A nanobody against a putative ATP-dependent zinc protease domain-containing protein

A tyrosine on one of the target's strands offers a broad aromatic surface, flanked by charged side chains and short loops. This is the site the nanobody faces on a putative ATP-dependent zinc protease domain-containing protein, of which the sequence shown may be a single domain. All structures and outcomes here come from a prediction model, and real binding may differ.

Target sequence: MVRVIIKPFEKVRLYGKKVIEIIAKIDTGAYRSSIDKELAEELELREVGEKGFRSSLGRERRKLVKLKFELAGKLIETEVSVADRSRMKYKMIVGRRDLKGFSVKID

Starting nanobody: EVQLVESGGGLVQAGGSLRLSCAASGSISDFIAVGWYRQAPGKQRVVVASIESQGKPFYSNSVKGRFTISRDNAKNTVYLQMNSLKPEDTAVYYCWLISRSGKDYWGQGTQVTVSS

Predicted starting complex, target first:
């Protein structure tokens, strides 16, 4: 299967209560994708669990929500963590778990 | 449960046109988006075009300007007009609908083959 080439920042289409288009950061340093709390609420994404995460301030538990989104033409269904990204430029990061079949091109 | 039946595929010479239709067993106005994906041999299934419930169309860069998506809510039918066809448009084309709850539905696919 030919891999799809993507950039470190890509437009994604998020499907939930409505369709929302954003620029997401492609983050090969993260295992799991993450989405901002307010964005998850706006899309009314369904909570499906929670999981422990490490940060510079210690261990944190985050909700997991079910998300269907489009990246570079491919439709992806996955579980993403919900974090407070209110002060971040990118309200969503796409981690390695959701990048199968993609190659990231660094310019 | 929504059933989707594609039609209009076939063999066409490069530069030609085809119109794909997708008949849905239920109301398409209830879906947040409807559209078409395609899969060429050895490649991943990728979006061709979609149209949101409020009528905003989206096209992949490879088909923009050549393909036109439309829908007829009264007939629960989605259309893809494909003009200026190229050999690289050869693929199985799948009709796709997605609900507000994130549940999606796929047709069985229709083959489009563009000969040079």
């Amino acid at each position: 299967m030919v891999r799809v080439i993507i950039k470190p920042f890509e437009k994604v289409r998020l499907y939930g209560k409505k369709v929302i288009e954003i620029i997401a950061k492609i983050d090969t340093g993260a295992y799991r994708s993450s989405i901002d709390k307010e964005l998850a609420e706006e899309l009314e994404l369904r909570e499906v669990g929670e999981k422990g995460f490490r940060s510079s301030l210690g261990r944190e538990r985050r909700k997991l929500v079910k998300l269907k989104f489009e990246l570079a033409g491919k439709l992806i269904e996955t579980e993403v963590s919900v974090a407070d990204r209110s002060r971040m430029k990118y309200k969503m990061i796409v981690g390695r778990r959701d990048l199968k079949g993609f190659s990231v091109k660094i310019d | 449960e929504v059933q989707l039946v594609e039609s209009g595929g076939g063999l066409v010479q490069a530069g030609g046109s085809l119109r794909l239709s997708c008949a849905a067993s239920g109301s398409i106005s209830d879906f947040i988006a409807v559209g078409w994906y395609r899969q060429a041999p050895g490649k991943q299934r990728v979006v061709v075009a979609s149209i949101e419930s409020q009528g905003k169309p989206f096209y992949s860069n490879s088909v923009k300007g050549r393909f036109t998506i439309s829908r007829d809510n009264a007939k629960n039918t989605v259309y893809l007009q494909m003009n200026s066809l190229k050999p690289e448009d050869t693929a199985v084309y799948y009709c796709w609908l997605i609900s507000r709850s994130g549940k999606d539905y796929w047709g069985q696919g229709t083959q489009v083959t563009v000969s040079s």

Numbering runs sequentially along each chain, without an antibody scheme. Every mutation is in the nanobody, and each variant is compared with the current lead, initially the starting design.

Variant 1. With glutamine in place of both Ser50 (CDR2) and Arg100 (CDR3), predicted affinity falls sharply. In the lead, Ser50 hydrogen-bonds to target Arg13, and Arg100 to the backbone of target Lys17. The model cannot place the variant reliably, so neither mutation can be singled out.

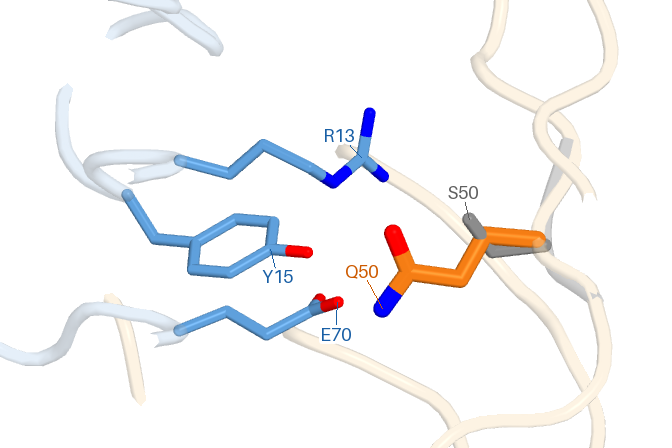
Glutamine in place of Ser50, overlaid on the earlier pose near target Arg13, Tyr15 and Glu70, with the old side chain gray, the new orange and target residues blue. Dashes in these pictures mark polar contacts in a single prediction; the text follows the consensus of the predictions, so the two can differ.

Variant 2. Aspartate in place of Glu52 (CDR2) lowers predicted affinity. Glutamate rests against target Val19, which the shorter aspartate only grazes, suggesting that reach matters. Nanobody Phe58 picks up target Val19 and Glu21, but framework hydrogen bonds to target Val2 and Gly101 disappear.

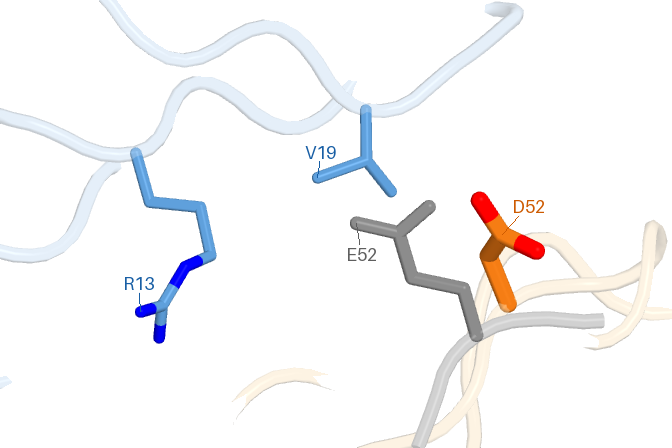
Aspartate in place of Glu52, with target Arg13 and Val19.

Variant 3. Leucine in place of Gly102 (CDR3) is predicted to stabilize the complex, and this becomes the current lead. The backbone hydrogen bond to target Lys68 survives, while the new side chain lies against target Tyr15 and Gly16. Covering more of the aromatic ring plausibly explains the gain.

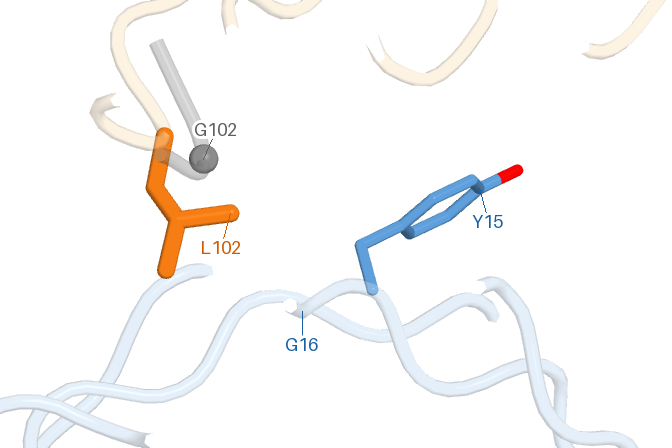
Leucine in place of Gly102, with target Tyr15 and Gly16.

Variant 4. Glutamine in place of Phe58 (CDR2) makes the nanobody much less likely to bind, by the model. Glutamine still touches target Arg13 and adds a hydrogen bond to it, but the bonds from nanobody Ser50 to Arg13 and nanobody Tyr37 to target Glu70 are lost. A flat ring may suit arginine's planar guanidinium group better than a flexible amide does.

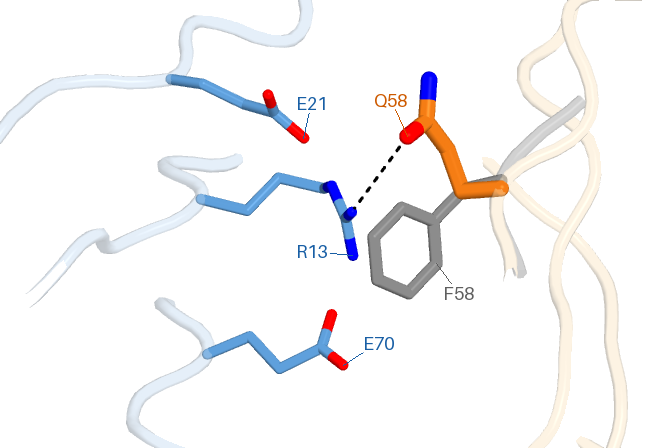
Glutamine in place of Phe58, with target Arg13, Glu21 and Glu70.

Variant 5. Glutamine in place of Trp96 and glutamate in place of Asp104, both in CDR3, give far lower predicted affinity. No dependable pose emerges. In the lead, Trp96 spans target Tyr15 and Leu75, while Asp104 forms a salt bridge with target Lys68, close to the target's acidic Glu77. Lost nonpolar surface or a displaced charge could be responsible.

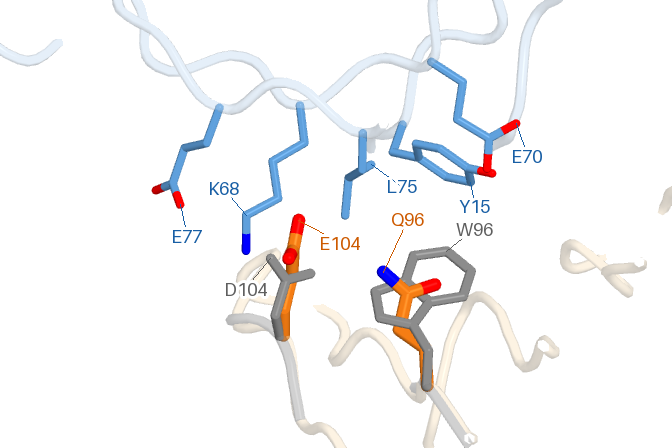
Glutamine in place of Trp96 and glutamate in place of Asp104, overlaid on the earlier pose near target Tyr15, Lys68, Glu70, Leu75 and Glu77.

Variant 6. Tryptophan in place of Lys103 (CDR3) leaves predicted affinity essentially unchanged, and the lead stands. Both side chains merely brush target Lys68, so the added bulk apparently finds little to cover.

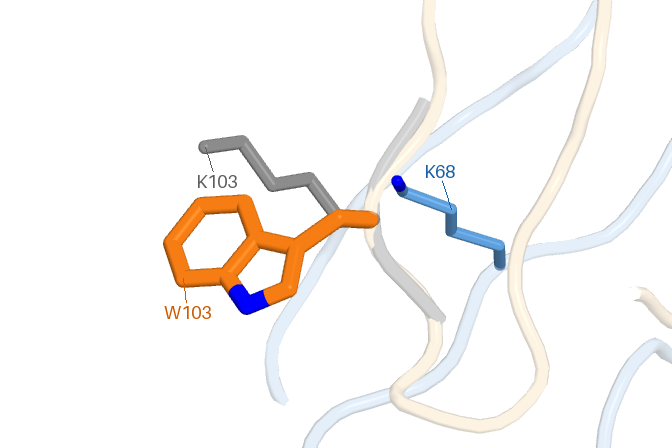
Tryptophan in place of Lys103, with target Lys68.

Variant 7. Glycine in place of Ser50, with phenylalanine in place of Trp96, is predicted to destabilize the complex greatly. Glycine gives up the hydrogen bond to target Arg13, and the smaller ring no longer holds target Tyr15 or Leu75. Nanobody Ile32 and Ala33 settle against Tyr15, but some framework hydrogen bonds are lost. Either mutation could be at fault.

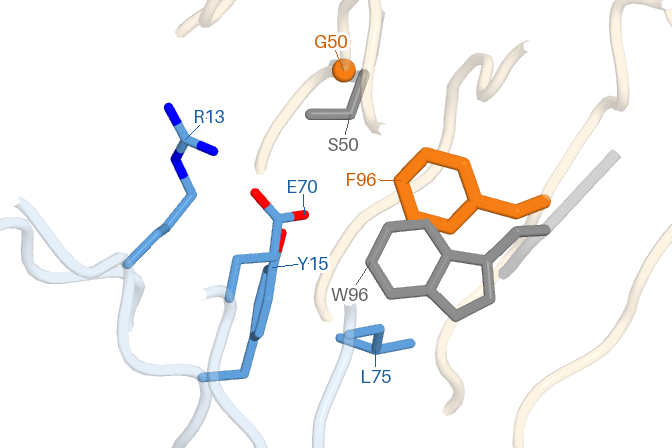
Glycine in place of Ser50 and phenylalanine in place of Trp96, with target Arg13, Tyr15, Glu70 and Leu75.

Variant 8. Predicted affinity falls with aspartate in place of Glu52 and arginine in place of Phe58. Aspartate again hardly reaches target Val19. Arginine touches Val19 and forms a salt bridge with target Glu21, but brings positive charge beside target Arg13, which loses its bond to nanobody Ser50. Since the aspartate was unfavorable alone, arginine's own effect is unclear.

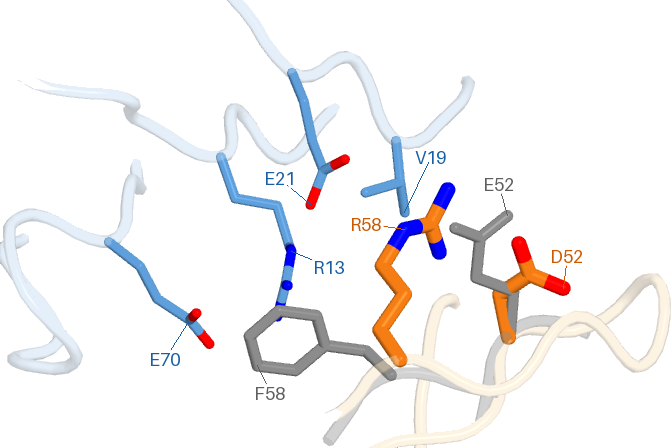
Aspartate in place of Glu52 and arginine in place of Phe58, with target Arg13, Val19, Glu21 and Glu70.

Variant 9. Leucine in place of both Ile32 (CDR1) and Ile98 (CDR3) raises predicted affinity, and both pass into the new lead. Ile32 only skims the target in the previous lead, whereas Leu32 nestles against target Tyr15, Lys18 and Val19, perhaps because it branches farther from the backbone. Leu98 keeps the contacts with target Tyr15 and Lys68, while nanobody Leu102 loses its backbone bond to Lys68. Neither mutation is tested alone.

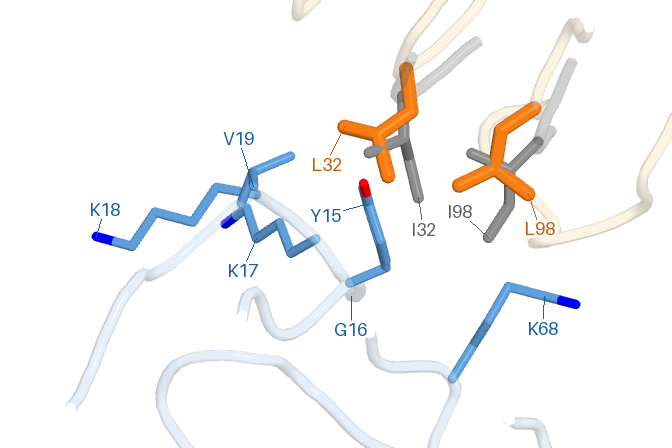
Leucine in place of Ile32 and Ile98, with target Tyr15, Gly16, Lys17, Lys18, Val19 and Lys68.

Variant 10. With serine in place of Leu32 and threonine in place of Asp104, predicted affinity is far lower. Serine trades leucine's nonpolar contacts for a hydrogen bond to the backbone of target Gly16. Threonine replaces the salt bridge with hydrogen bonds to target Lys68 and Glu77, and nanobody Leu102 leaves target Tyr15. The new polar contacts seem a poor exchange.

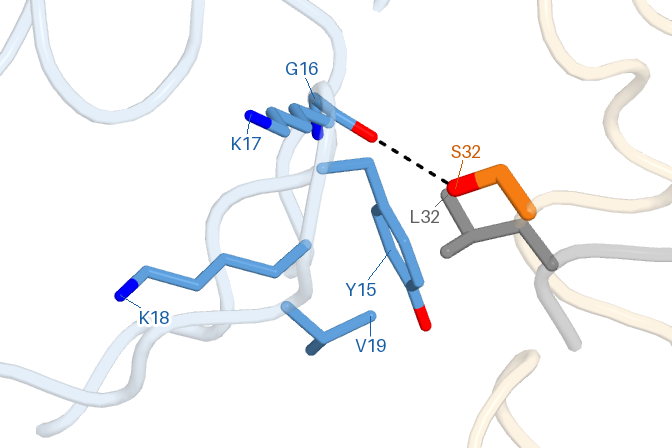
Serine in place of Leu32, with target Tyr15, Gly16, Lys17, Lys18 and Val19.

Variant 11. Glutamate in place of Leu32 and isoleucine in place of Phe58 leave the nanobody far less likely to bind, by the model. Its position on the target is uncertain. A charge may fit poorly where leucine covers target Tyr15 and Val19, and isoleucine offers target Arg13 no ring.

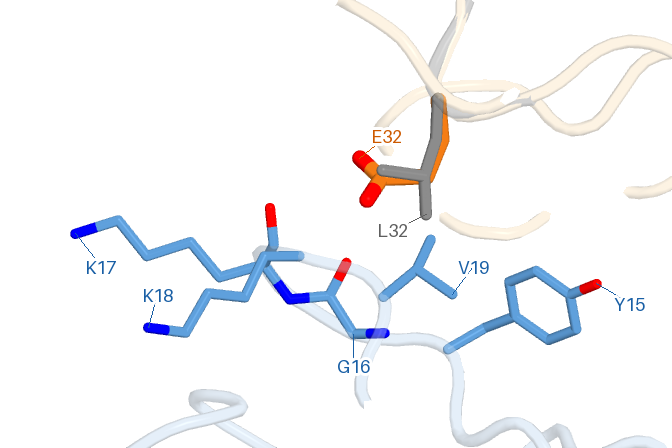
Glutamate in place of Leu32, overlaid on the earlier pose near target Tyr15, Gly16, Lys17, Lys18 and Val19.

Variant 12. Predicted affinity drops steeply with serine in place of Leu102 and glutamine in place of Asp104. The pair removes both the leucine against target Tyr15 and Gly16 and the charge facing target Lys68. The pose is too uncertain to show new contacts.

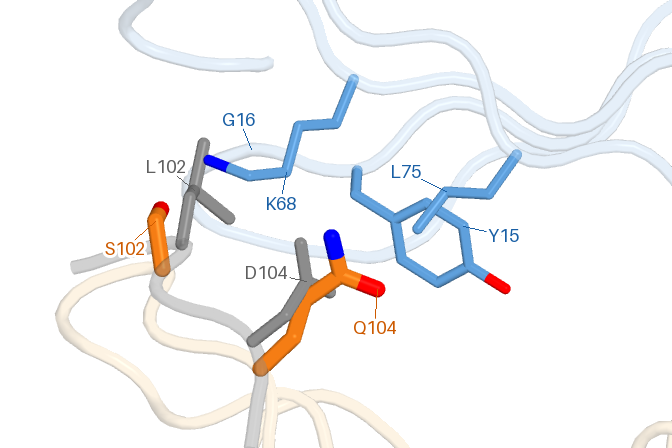
Serine in place of Leu102 and glutamine in place of Asp104, with target Tyr15, Gly16, Lys68 and Leu75.

Variant 13. Isoleucine in place of Leu102, with alanine in place of Asp104, is predicted to destabilize the complex severely. Again no reliable pose appears. Position 102 stays nonpolar, which casts suspicion on the missing salt bridge to target Lys68, although isoleucine's shape may also matter.

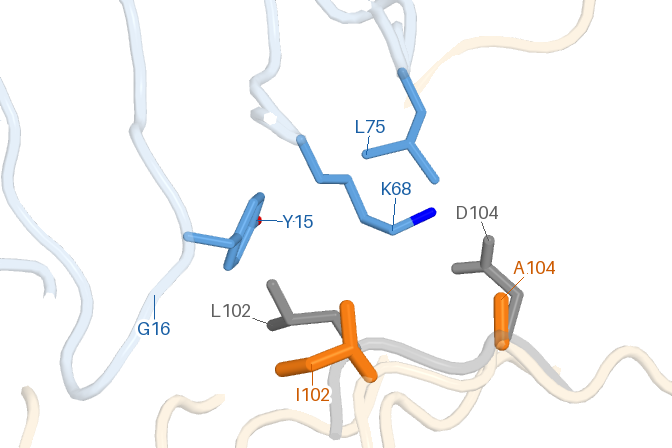
Isoleucine in place of Leu102 and alanine in place of Asp104, overlaid on the earlier pose near target Tyr15, Gly16, Lys68 and Leu75.

Variant 14. Glutamine in place of Asp104, on its own, gives much lower predicted affinity. The neutral amide leaves target Lys68 and rests against target Leu75. This mutation could alone account for variant 12, and points to the salt bridge as important. Glutamate in variant 5 does not settle whether charge is enough, because Trp96 changes there too.

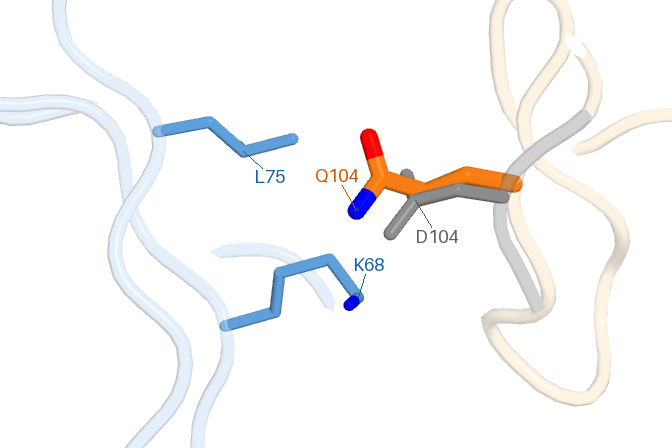
Glutamine in place of Asp104, with target Lys68 and Leu75.

Variant 15. Histidine in place of Phe58 and glycine in place of Leu102 make the nanobody about as likely to bind, by the model, so the lead stands. Histidine keeps a ring against target Arg13 and adds a hydrogen bond. Glycine gives up target Tyr15 and Gly16, and nanobody Tyr37 loses its bond to target Glu70. A gain and a loss may be cancelling.

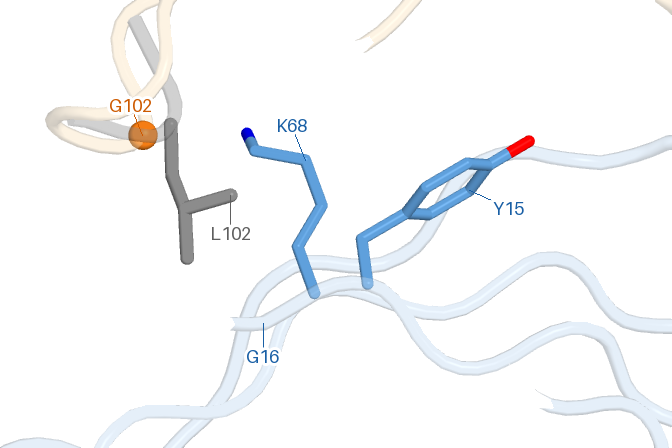
Glycine in place of Leu102, with target Tyr15, Gly16 and Lys68.

Variant 16. With isoleucine in place of Pro57 (CDR2) and histidine in place of Phe58, predicted affinity rises, making this the current lead. Histidine again lies against target Arg13 and hydrogen-bonds to it. Neither residue at position 57 makes lasting target contact, but neighboring Lys56 gains a salt bridge with target Glu21. Removing proline may let the loop adjust, though the credit cannot be divided.

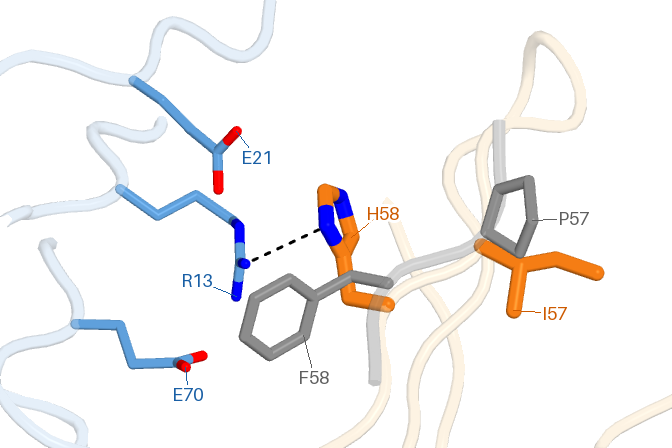
Isoleucine in place of Pro57 and histidine in place of Phe58, with target Arg13, Glu21 and Glu70.

Variant 17. Arginine in place of Glu52 and isoleucine in place of Leu102 bring a large fall in predicted affinity. The model finds no convincing pose. Arginine reverses the charge beside target Val19, on a face rich in basic residues, and isoleucine may fit target Tyr15 and Gly16 less well. Both explanations are conjectural.

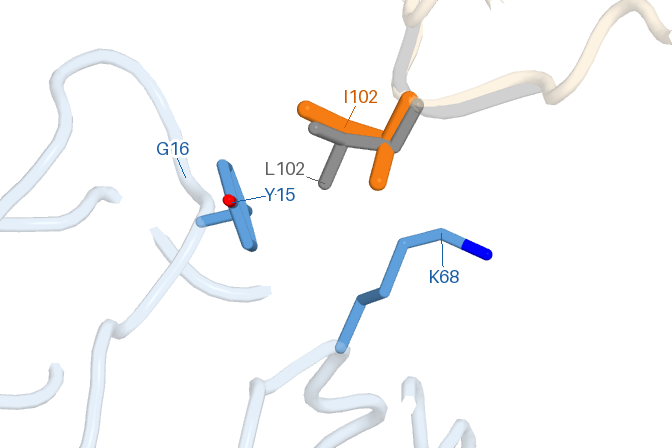
Isoleucine in place of Leu102, with target Tyr15, Gly16 and Lys68.

The best design overall is variant 16, carrying Leu32, Ile57, His58, Leu98 and Leu102. Its predicted affinity is far higher than the starting design's, and its interface is modelled with confidence.

Final nanobody: EVQLVESGGGLVQAGGSLRLSCAASGSISDFLAVGWYRQAPGKQRVVVASIESQGKIHYSNSVKGRFTISRDNAKNTVYLQMNSLKPEDTAVYYCWLLSRSLKDYWGQGTQVTVSS

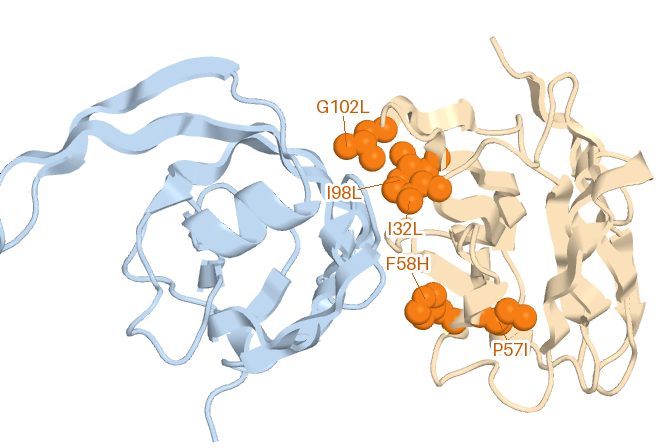
The final complex, with the target pale blue, the nanobody pale orange and side chains that differ from the start as orange spheres.

The predictions favor nonpolar cover around target Tyr15, supplied by nanobody leucines at 32, 98 and 102 and by Trp96, which also reaches target Leu75. They favor aspartate at nanobody position 104 opposite target Lys68, a ring at 58 against target Arg13, and glutamate over aspartate at 52 beside target Val19. Nanobody Lys56 pairs with target Glu21.

The framework also carries part of the modelled interface, though it is never mutated here. Nanobody Gly42 and Gln44 hydrogen-bond to target Val2, Val47 to target Gly73, and Tyr37 to target Glu70, while Trp106 covers target Leu75.

The predictions argue most directly against glutamine at nanobody positions 58 or 104 and against shortening Glu52. Paired mutations also caution against polar residues at 32, smaller ones at 96 and isoleucine at 102. Above all, they disfavor trading an aromatic contact or the Lys68 salt bridge for a new hydrogen bond.